The target was a Knr4/Smi1-like domain-containing protein from Cystobacterineae, possibly a single domain of the full protein. The site combined helical surface with neighbouring loops and a little strand.

Target sequence: MPTPLRTFEGGPPLTPEDLRSFEQQHGLALPASYEEFLLKTNGGRPERDLLALTGLEGNPRARIHLFFGLNDPVESCNLDWNLEVFKDRIPVGLIPIATTEGTDKICLCVAGERAGAVFYWDGHASPDERNLYALAGDFTSFLSSLHADELSPKTH

Starting minibinder, 63 residues: MLEKIIYKIIHKIIEKAFYKAVEKFDPRSEEYSKLLKIFNKLIYLLSIIYEKVKKIVKKIKNQ

Predicted structure:
């Protein structure tokens, strides 16, 4: 049984109505596993924040800085803010759900056959280069894949 | 291709300028959010320019 992922410094607690309002406003349906995650912890810094990047040259690992949430007083920590800011760069059908310590994003597929799949989006790639890398087939698997440094435990 | 190399150099310059501009601001601050918005707009504009240049270069090579 996978250990739940705790986050720190997330936004205020959400209700199911908050999620429905967000989905209605943006014309999208969030996967159930991701909705559960948002209800349990509304964004924030994950306790296990490392992921492996296969197929991305020169950068075999990435660190998640922050999962986005809703109704956070800090605009850039919110899903809707990032949806708007990145709408012209991230492909339709994907939404940014977390940022790395750099400018790359973790994206969730919310449309089509691969709804629920999680991707790494390389914000440094030129427009005609591959910029999406599969991380997991669903959000639960993605969370289970995250790990922490052996020698540098997350404290703050 | 030369245009892709130039794109990556300019992108890196813009990115370094962003990190320098925000280094004293809390990532949760309004100042950080404003600078991040500007950064993303600049990269988007660079991408548009890159695509236009790429089309021009391709047209020249096909002559």
């Amino acid at each position: 049984m996978p250990t739940p992922l705790r986050t720190f410094e997330g936004g205020p607690p959400l209700t199911p109505e908050d999620l429905r309002s967000f989905e209605q406003q943006h014309g999208l349906a969030l996967p159930a596993s991701y909705e559960e995650f948002l209800l349990k912890t509304n964004g924030g810094r994950p306790e296990r924040d490392l992921l492996a990047l296969t197929g991305l040259e020169g950068n075999p690992r990435a660190r998640i800085h922050l999962f986005f949430g809703l109704n956070d007083p800090v605009e850039s920590c919110n899903l809707d803010w990032n949806l708007e800011v990145f709408k012209d760069r991230i492909p339709v059908g994907l939404i940014p759900i977390a940022t790395t310590e750099g400018t790359d994003k973790i994206c969730l597929c919310v449309a089509g056959e691969r709804a629920g799949a999680v991707f790494y989006w390389d914000g440094h790639a030129s427009p005609d280069e591959r910029n999406l890398y599969a991380l997991a087939g669903d959000f639960t698997s993605f969370l289970s894949s995250l790990h922490a440094d052996e020698l540098s435990p997350k404290t703050h | 291709m030369l245009e892709k190399i130039i794109y990556k150099i300019i992108h890196k310059i813009i990115e370094k300028a962003f990190y320098k501009a925000v280094e004293k601001f809390d990532p949760r601050s309004e100042e950080y959010s404003k600078l991040l918005k500007i950064f993303n707009k600049l990269i988007y504009l660079l991408s548009i320019i890159y695509e236009k240049v790429k089309k021009i270069v391709k047209k020249i090579k096909n002559q």

All structures and binding outcomes here came from computational prediction, and none was measured experimentally. The starting design, which the model could not place reliably on the target, served as the first parent. Each mutant was made from the parent, the best design up to that point, and compared with it. Replacements always refer to the binder.

Per the model, binding after Phe39Pro + Ser47Ala moved downward. Both positions lay in the binder's second helix, and neither parent nor mutant docked convincingly, so there were no contacts to compare. Proline may have disturbed the helix, but its effect was not separated from the alanine's.

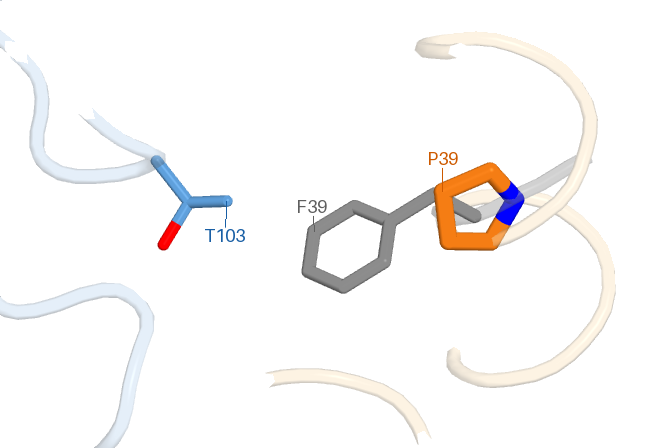
Phe39Pro with target Thr103; in the close-ups, the old side chain is gray, the new one orange and target residues blue. The close-ups each come from a single predicted structure, whose polar contacts are dashed; the text follows the consensus of the predictions, so the two can differ.

In a word, the prediction for Leu36Gln was neutral. With a polar amide in place of this second-helix leucine, the binder still had no settled position on the target, and the parent stayed.

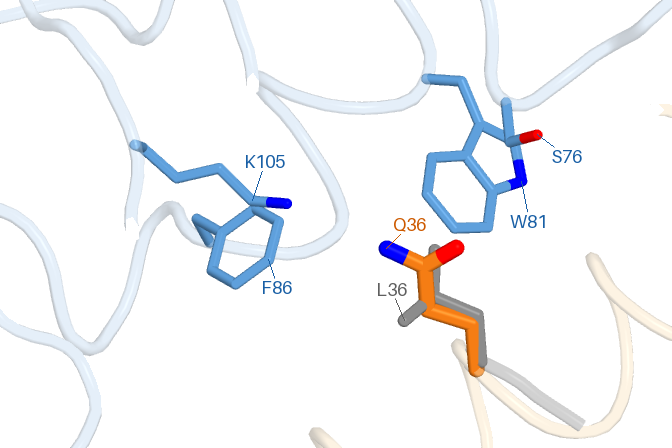
Leu36Gln with target Ser76, Trp81, Phe86 and Lys105.

Tyr44Arg + Ser47Gln made the binder a better predicted partner for the target. A credible complex now appeared, with the binder's Arg44 against target Asp88 and its Gln47 against target Pro127. Glutamine reaches farther from the helix than serine, which may have helped, although neither replacement was tested alone. This mutant became the parent.

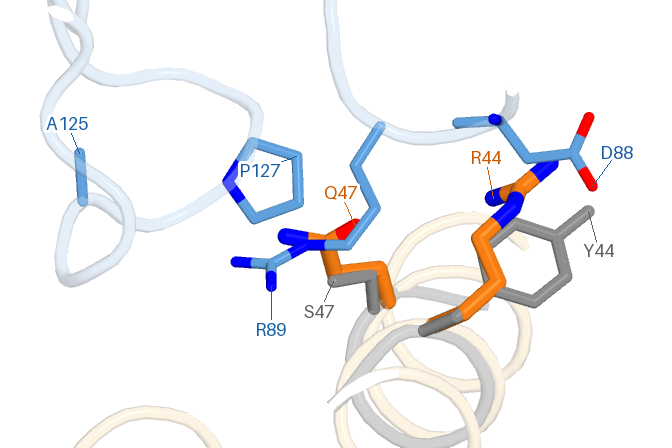
Tyr44Arg + Ser47Gln with target Asp88, Arg89, Ala125 and Pro127.

Modelled binding after Glu51Met moved upward. Both side chains rested on target Pro127 from the second helix, but methionine offered the proline ring a nonpolar partner and removed a negative charge near target Asp128. Either could have contributed, as could a new salt bridge from binder Lys4 to Asp128. Met51 was carried forward.

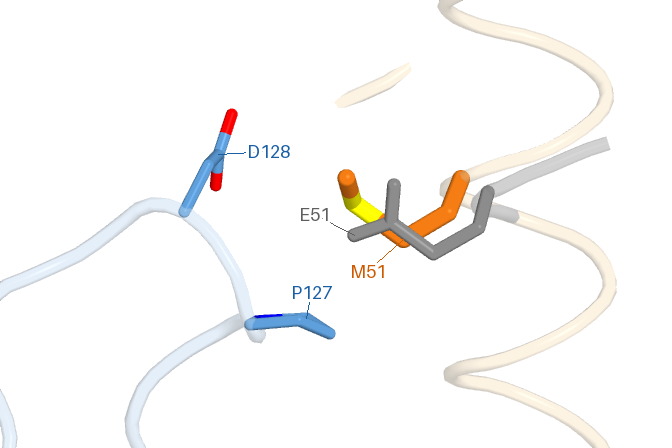
Glu51Met with target Pro127 and Asp128.

The computed verdict on Tyr50Ser was far worse. From the second helix, the tyrosine had lain across target Ser126, Pro127 and Asp128 and hydrogen-bonded to Asp128. With serine, the model could no longer place the binder reliably. A hydroxyl without the ring's reach and surface was apparently not enough, and Tyr50 stayed.

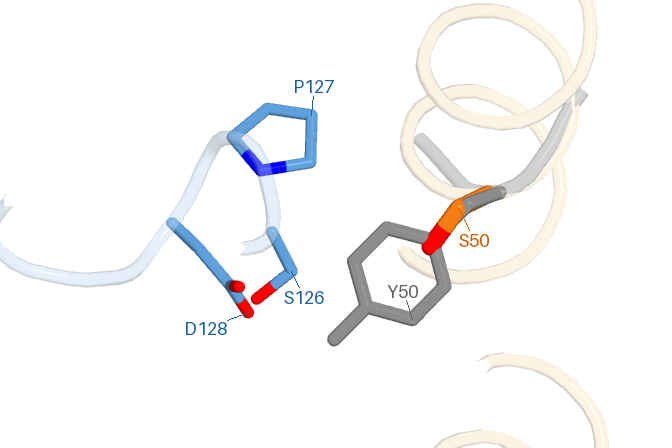
Tyr50Ser, overlaid on the parent's pose, with target Ser126, Pro127 and Asp128.

Tyr7Ser + Ser33Met weakened predicted binding. In the first helix, Tyr7 had leaned on target Ser126 and Pro127, whereas serine kept no consistent contact. In the second, Met33 traded a hydrogen bond to target Ser76 for packing against Glu75, Ser76 and Trp81. Binder Gln47 gained a hydrogen bond to the target's Ala125 backbone, but the gains apparently did not cover the losses, and both replacements were dropped.

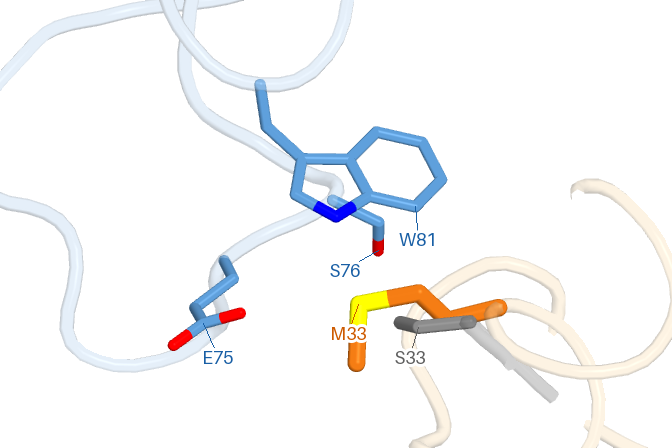
Ser33Met with target Glu75, Ser76 and Trp81.

According to the model, Lys8Tyr + Tyr19Phe moved binding neither up nor down. In the first helix, Tyr8 gave up lysine's salt bridge to target Glu129, instead touching Ala125 and Ser126 and hydrogen-bonding to Glu129 and the Ser126 backbone. Phe19 settled against target Gly102 and Thr103, which tyrosine had only grazed, and binder Tyr7 reached target Ala125. The added contacts may simply have offset the lost charge pair. The parent was retained.

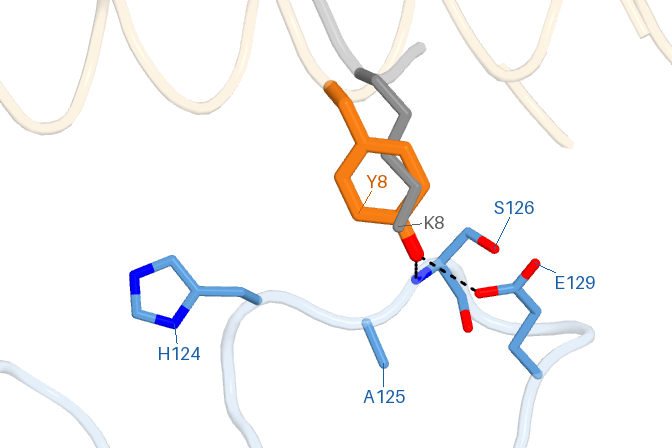
Lys8Tyr with target His124, Ala125, Ser126 and Glu129.

Leu36Met could be summed up as neutral for predicted binding. Methionine sat against target Trp81 just as leucine had, suggesting that either nonpolar side chain suited the indole ring. Leu36 was kept.

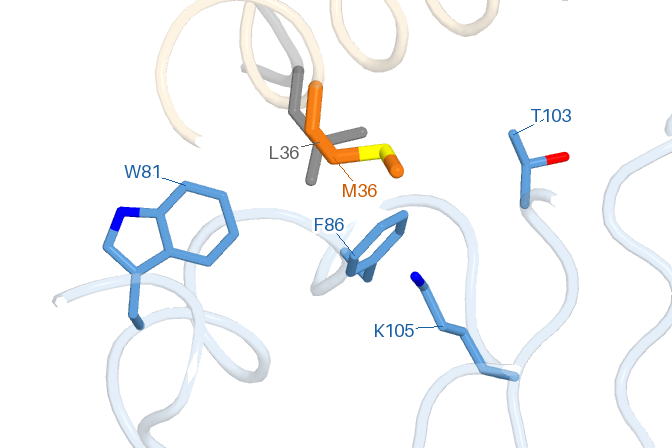
Leu36Met with target Trp81, Phe86, Thr103 and Lys105.

Tyr7Arg + Arg44Pro made the binder's modelled binding far worse. The parent's contacts from Tyr7 to target Ser126 and Pro127, and from Arg44 to target Asp88, vanished along with any dependable docking. A mid-helix proline, unable to donate a backbone hydrogen bond, was a plausible cause, though the loss of the tyrosine ring could also have mattered. Neither was kept.

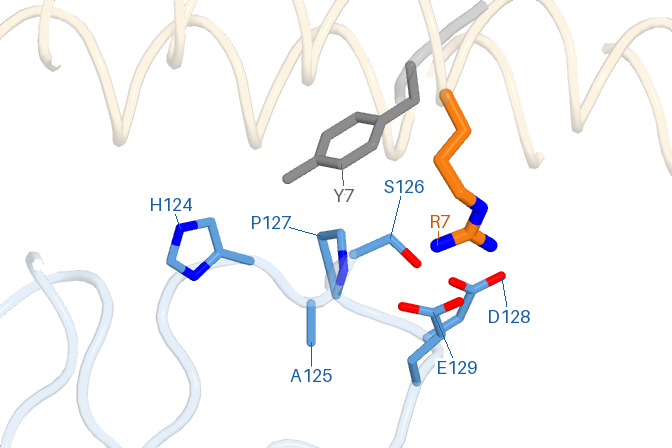
Tyr7Arg, overlaid on the parent's pose, with target residues His124 through Glu129.

Relative to the parent, predicted binding fell after Arg44His + Tyr50Trp. His44 touched target Arg89 as well as Asp88. Trp50 covered the same Ser126 to Asp128 stretch of the target as tyrosine but lacked its hydrogen bond to Asp128. That hinted at a role for the tyrosine hydroxyl, without clearing the histidine of blame. The pair was discarded.

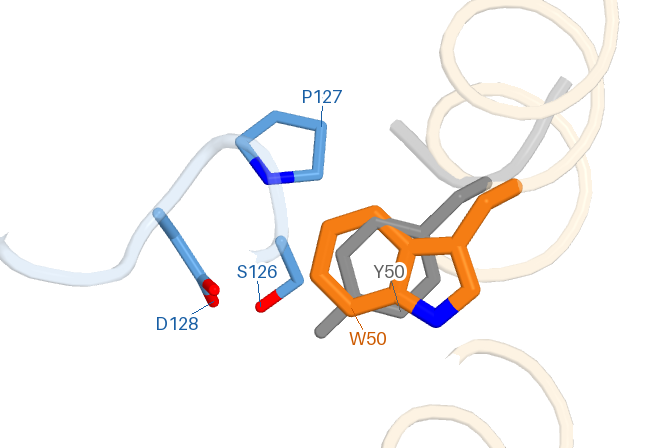
Tyr50Trp with target Ser126, Pro127 and Asp128.

The model's one-word answer for Asn40Gln + Met51Phe was worse. In the second helix, Gln40 preserved asparagine's packing on target Val85 and Phe86 and its hydrogen bond to Arg89, but lost the bond to the Val85 backbone. Phe51 still met target Pro127. The longer amide may have fitted poorly, or the rigid ring may have suited the proline less than methionine did. The parent stood.

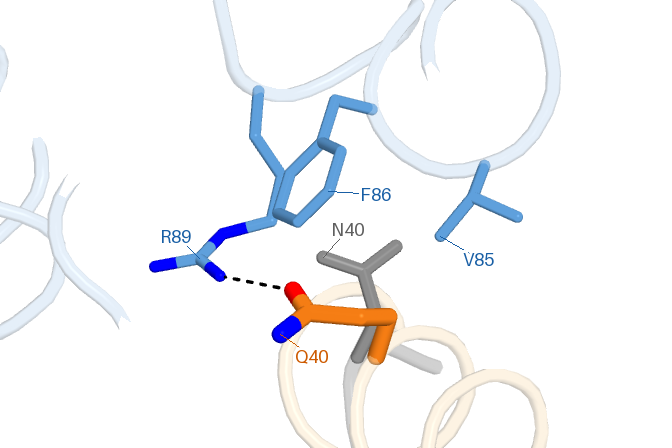
Asn40Gln with target Val85, Phe86 and Arg89.

Ser33Asp left the binder with poorer predicted binding. Serine had hydrogen-bonded to target Ser76, while the aspartate mutant had no trustworthy placement. Aspartate cannot normally donate a hydrogen bond as serine does, and its charge may have been repelled by nearby target Glu75. Ser33 was retained.

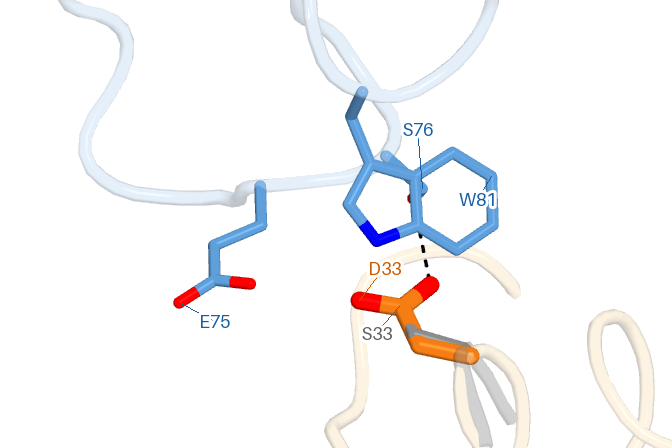
Ser33Asp with target Glu75, Ser76 and Trp81.

Computed binding after Glu30Asn + Arg44Tyr moved sharply upward. Near the start of the second helix, Glu30 had sat close to the like charge of target Glu75; neutral Asn30 instead hydrogen-bonded to the backbone of Pro73 and Glu75. Tyr44, the starting residue restored, lay against both target Asp88 and Arg89. Binder Ser33 also gained packing on target Ser76, and binder Gln47 a hydrogen bond to target Arg89. Relief of repulsion and broader packing were both plausible causes, and the two replacements went forward together.

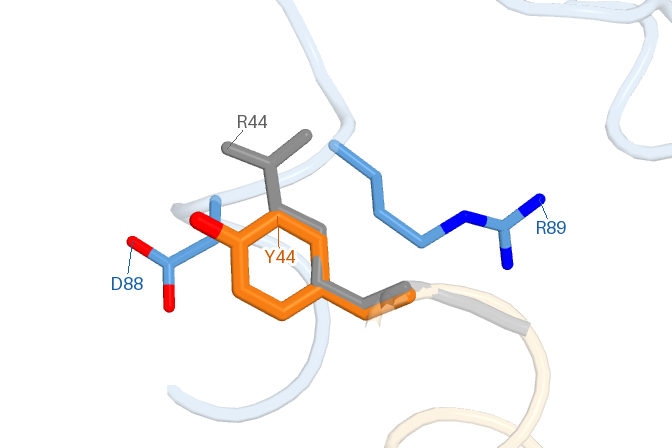
Arg44Tyr with target Asp88 and Arg89.

Put in a word, the prediction for Ser29Thr was better. This residue, in the loop between the binder's helices, only brushed target Val74 before and after, so the contacts did not explain the gain. Thr29 joined the parent.

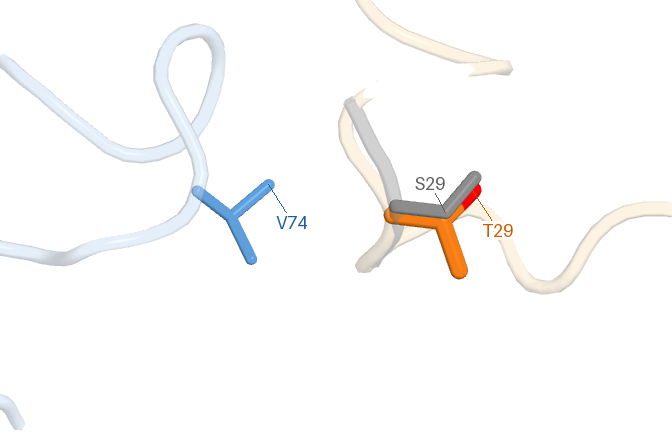
Ser29Thr with target Val74.

With Lys37Arg + Gln47Asp, the binder was expected to bind about as before. Arg37 kept lysine's packing on target Trp81 and Val85 and added a salt bridge to Glu84. Asp47 stayed against target Pro127 and formed a salt bridge to Arg89, replacing glutamine's hydrogen bonds to Arg89 and the Ala125 backbone. Binder Tyr50 lost touch with target Ser126. The new charge pairs brought no net benefit, and neither replacement was kept.

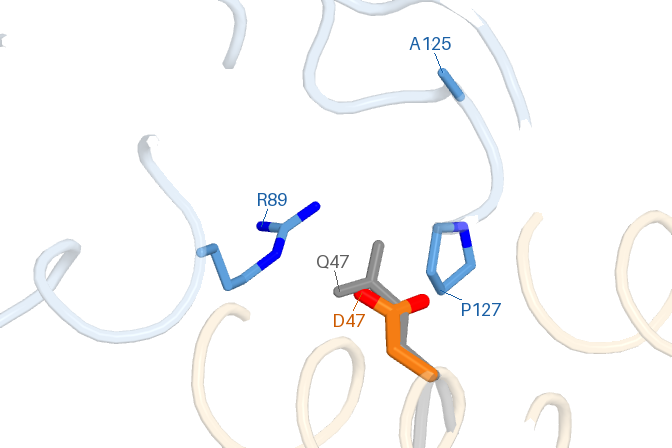
Gln47Asp with target Arg89, Ala125 and Pro127.

Per the model, binding after Gln47Asp alone held about level. The same exchange of hydrogen bonds for a salt bridge to target Arg89 occurred, while binder Phe18 picked up target Thr103 and binder Leu36 picked up target Phe86. The trade seemed even, which implied that Arg37 had added little to the previous mutant. Gln47 stayed.

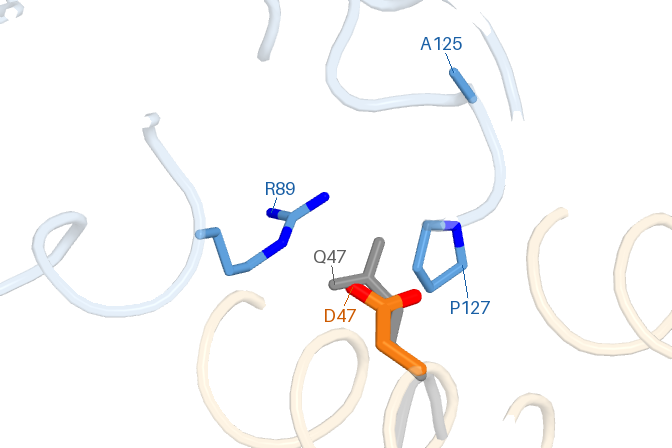
Gln47Asp with target Arg89, Ala125 and Pro127.

The computed summary for Tyr19Phe alone was neutral. Phenylalanine pressed on target Gly102, where tyrosine had only skimmed Gly102 and Thr103. Binder His11 gained a hydrogen bond to the target's Gly123 backbone, and binder Glu15 and Phe18 met target His124 and Thr103, respectively. These extra contacts did not translate into a predicted gain, and Tyr19 stayed.

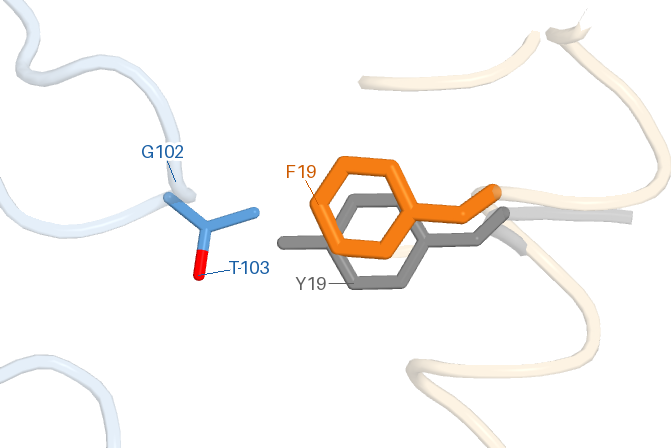
Tyr19Phe with target Gly102 and Thr103.

The best design was therefore the Ser29Thr mutant, which differed from the start by Ser29Thr + Glu30Asn + Ser47Gln + Glu51Met. Its predicted binding was far better than the starting design's, and its interface was modelled with confidence.

Final sequence: MLEKIIYKIIHKIIEKAFYKAVEKFDPRTNEYSKLLKIFNKLIYLLQIIYMKVKKIVKKIKNQ

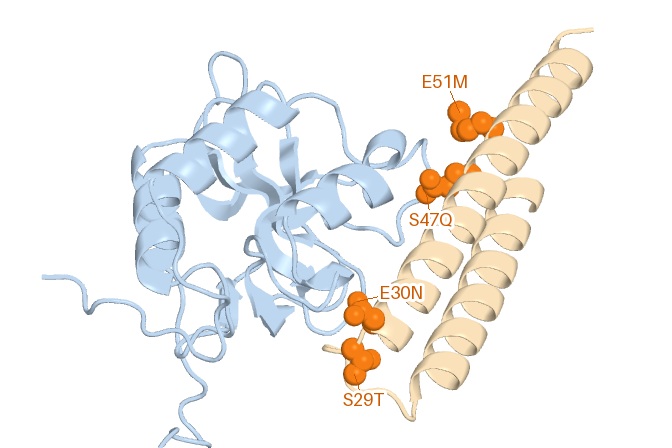
The whole final complex, with the target pale blue, the binder pale orange and side chains that differ from the start as orange spheres.

The predictions favored a binder that covered the target's Ser126 to Glu129 loop with aromatic and nonpolar side chains, flanked by positive charges. Binder Tyr50 had the clearest support, supplying both a ring and a hydrogen bond to target Asp128. Met51 suited target Pro127 better than glutamate did, and both mutants lacking Tyr7 fared worse, though each carried another replacement. Binder Lys4, Lys8 and Lys54 supplied the salt bridges to this acidic loop.

Along the target's Trp81 to Arg89 stretch, the favored design used leucine at binder position 36, where methionine had also served, with Lys37, the short amide of Asn40 and the ring of Tyr44. Position 47 accepted glutamine or aspartate as a partner for target Arg89. Near target Glu75 and Ser76, the predictions preferred small, neutral hydrogen-bonding residues, Asn30 and Ser33. In the binder's loop, Thr29 was favored for unclear reasons, and Arg28 paired with target Glu9.

The predictions argued against acidic side chains near target Glu75 or at binder position 51, against shrinking Tyr50 and, less directly, against proline within the second helix. Extra contacts alone, as with Phe19 or Arg37, were not enough to improve modelled binding.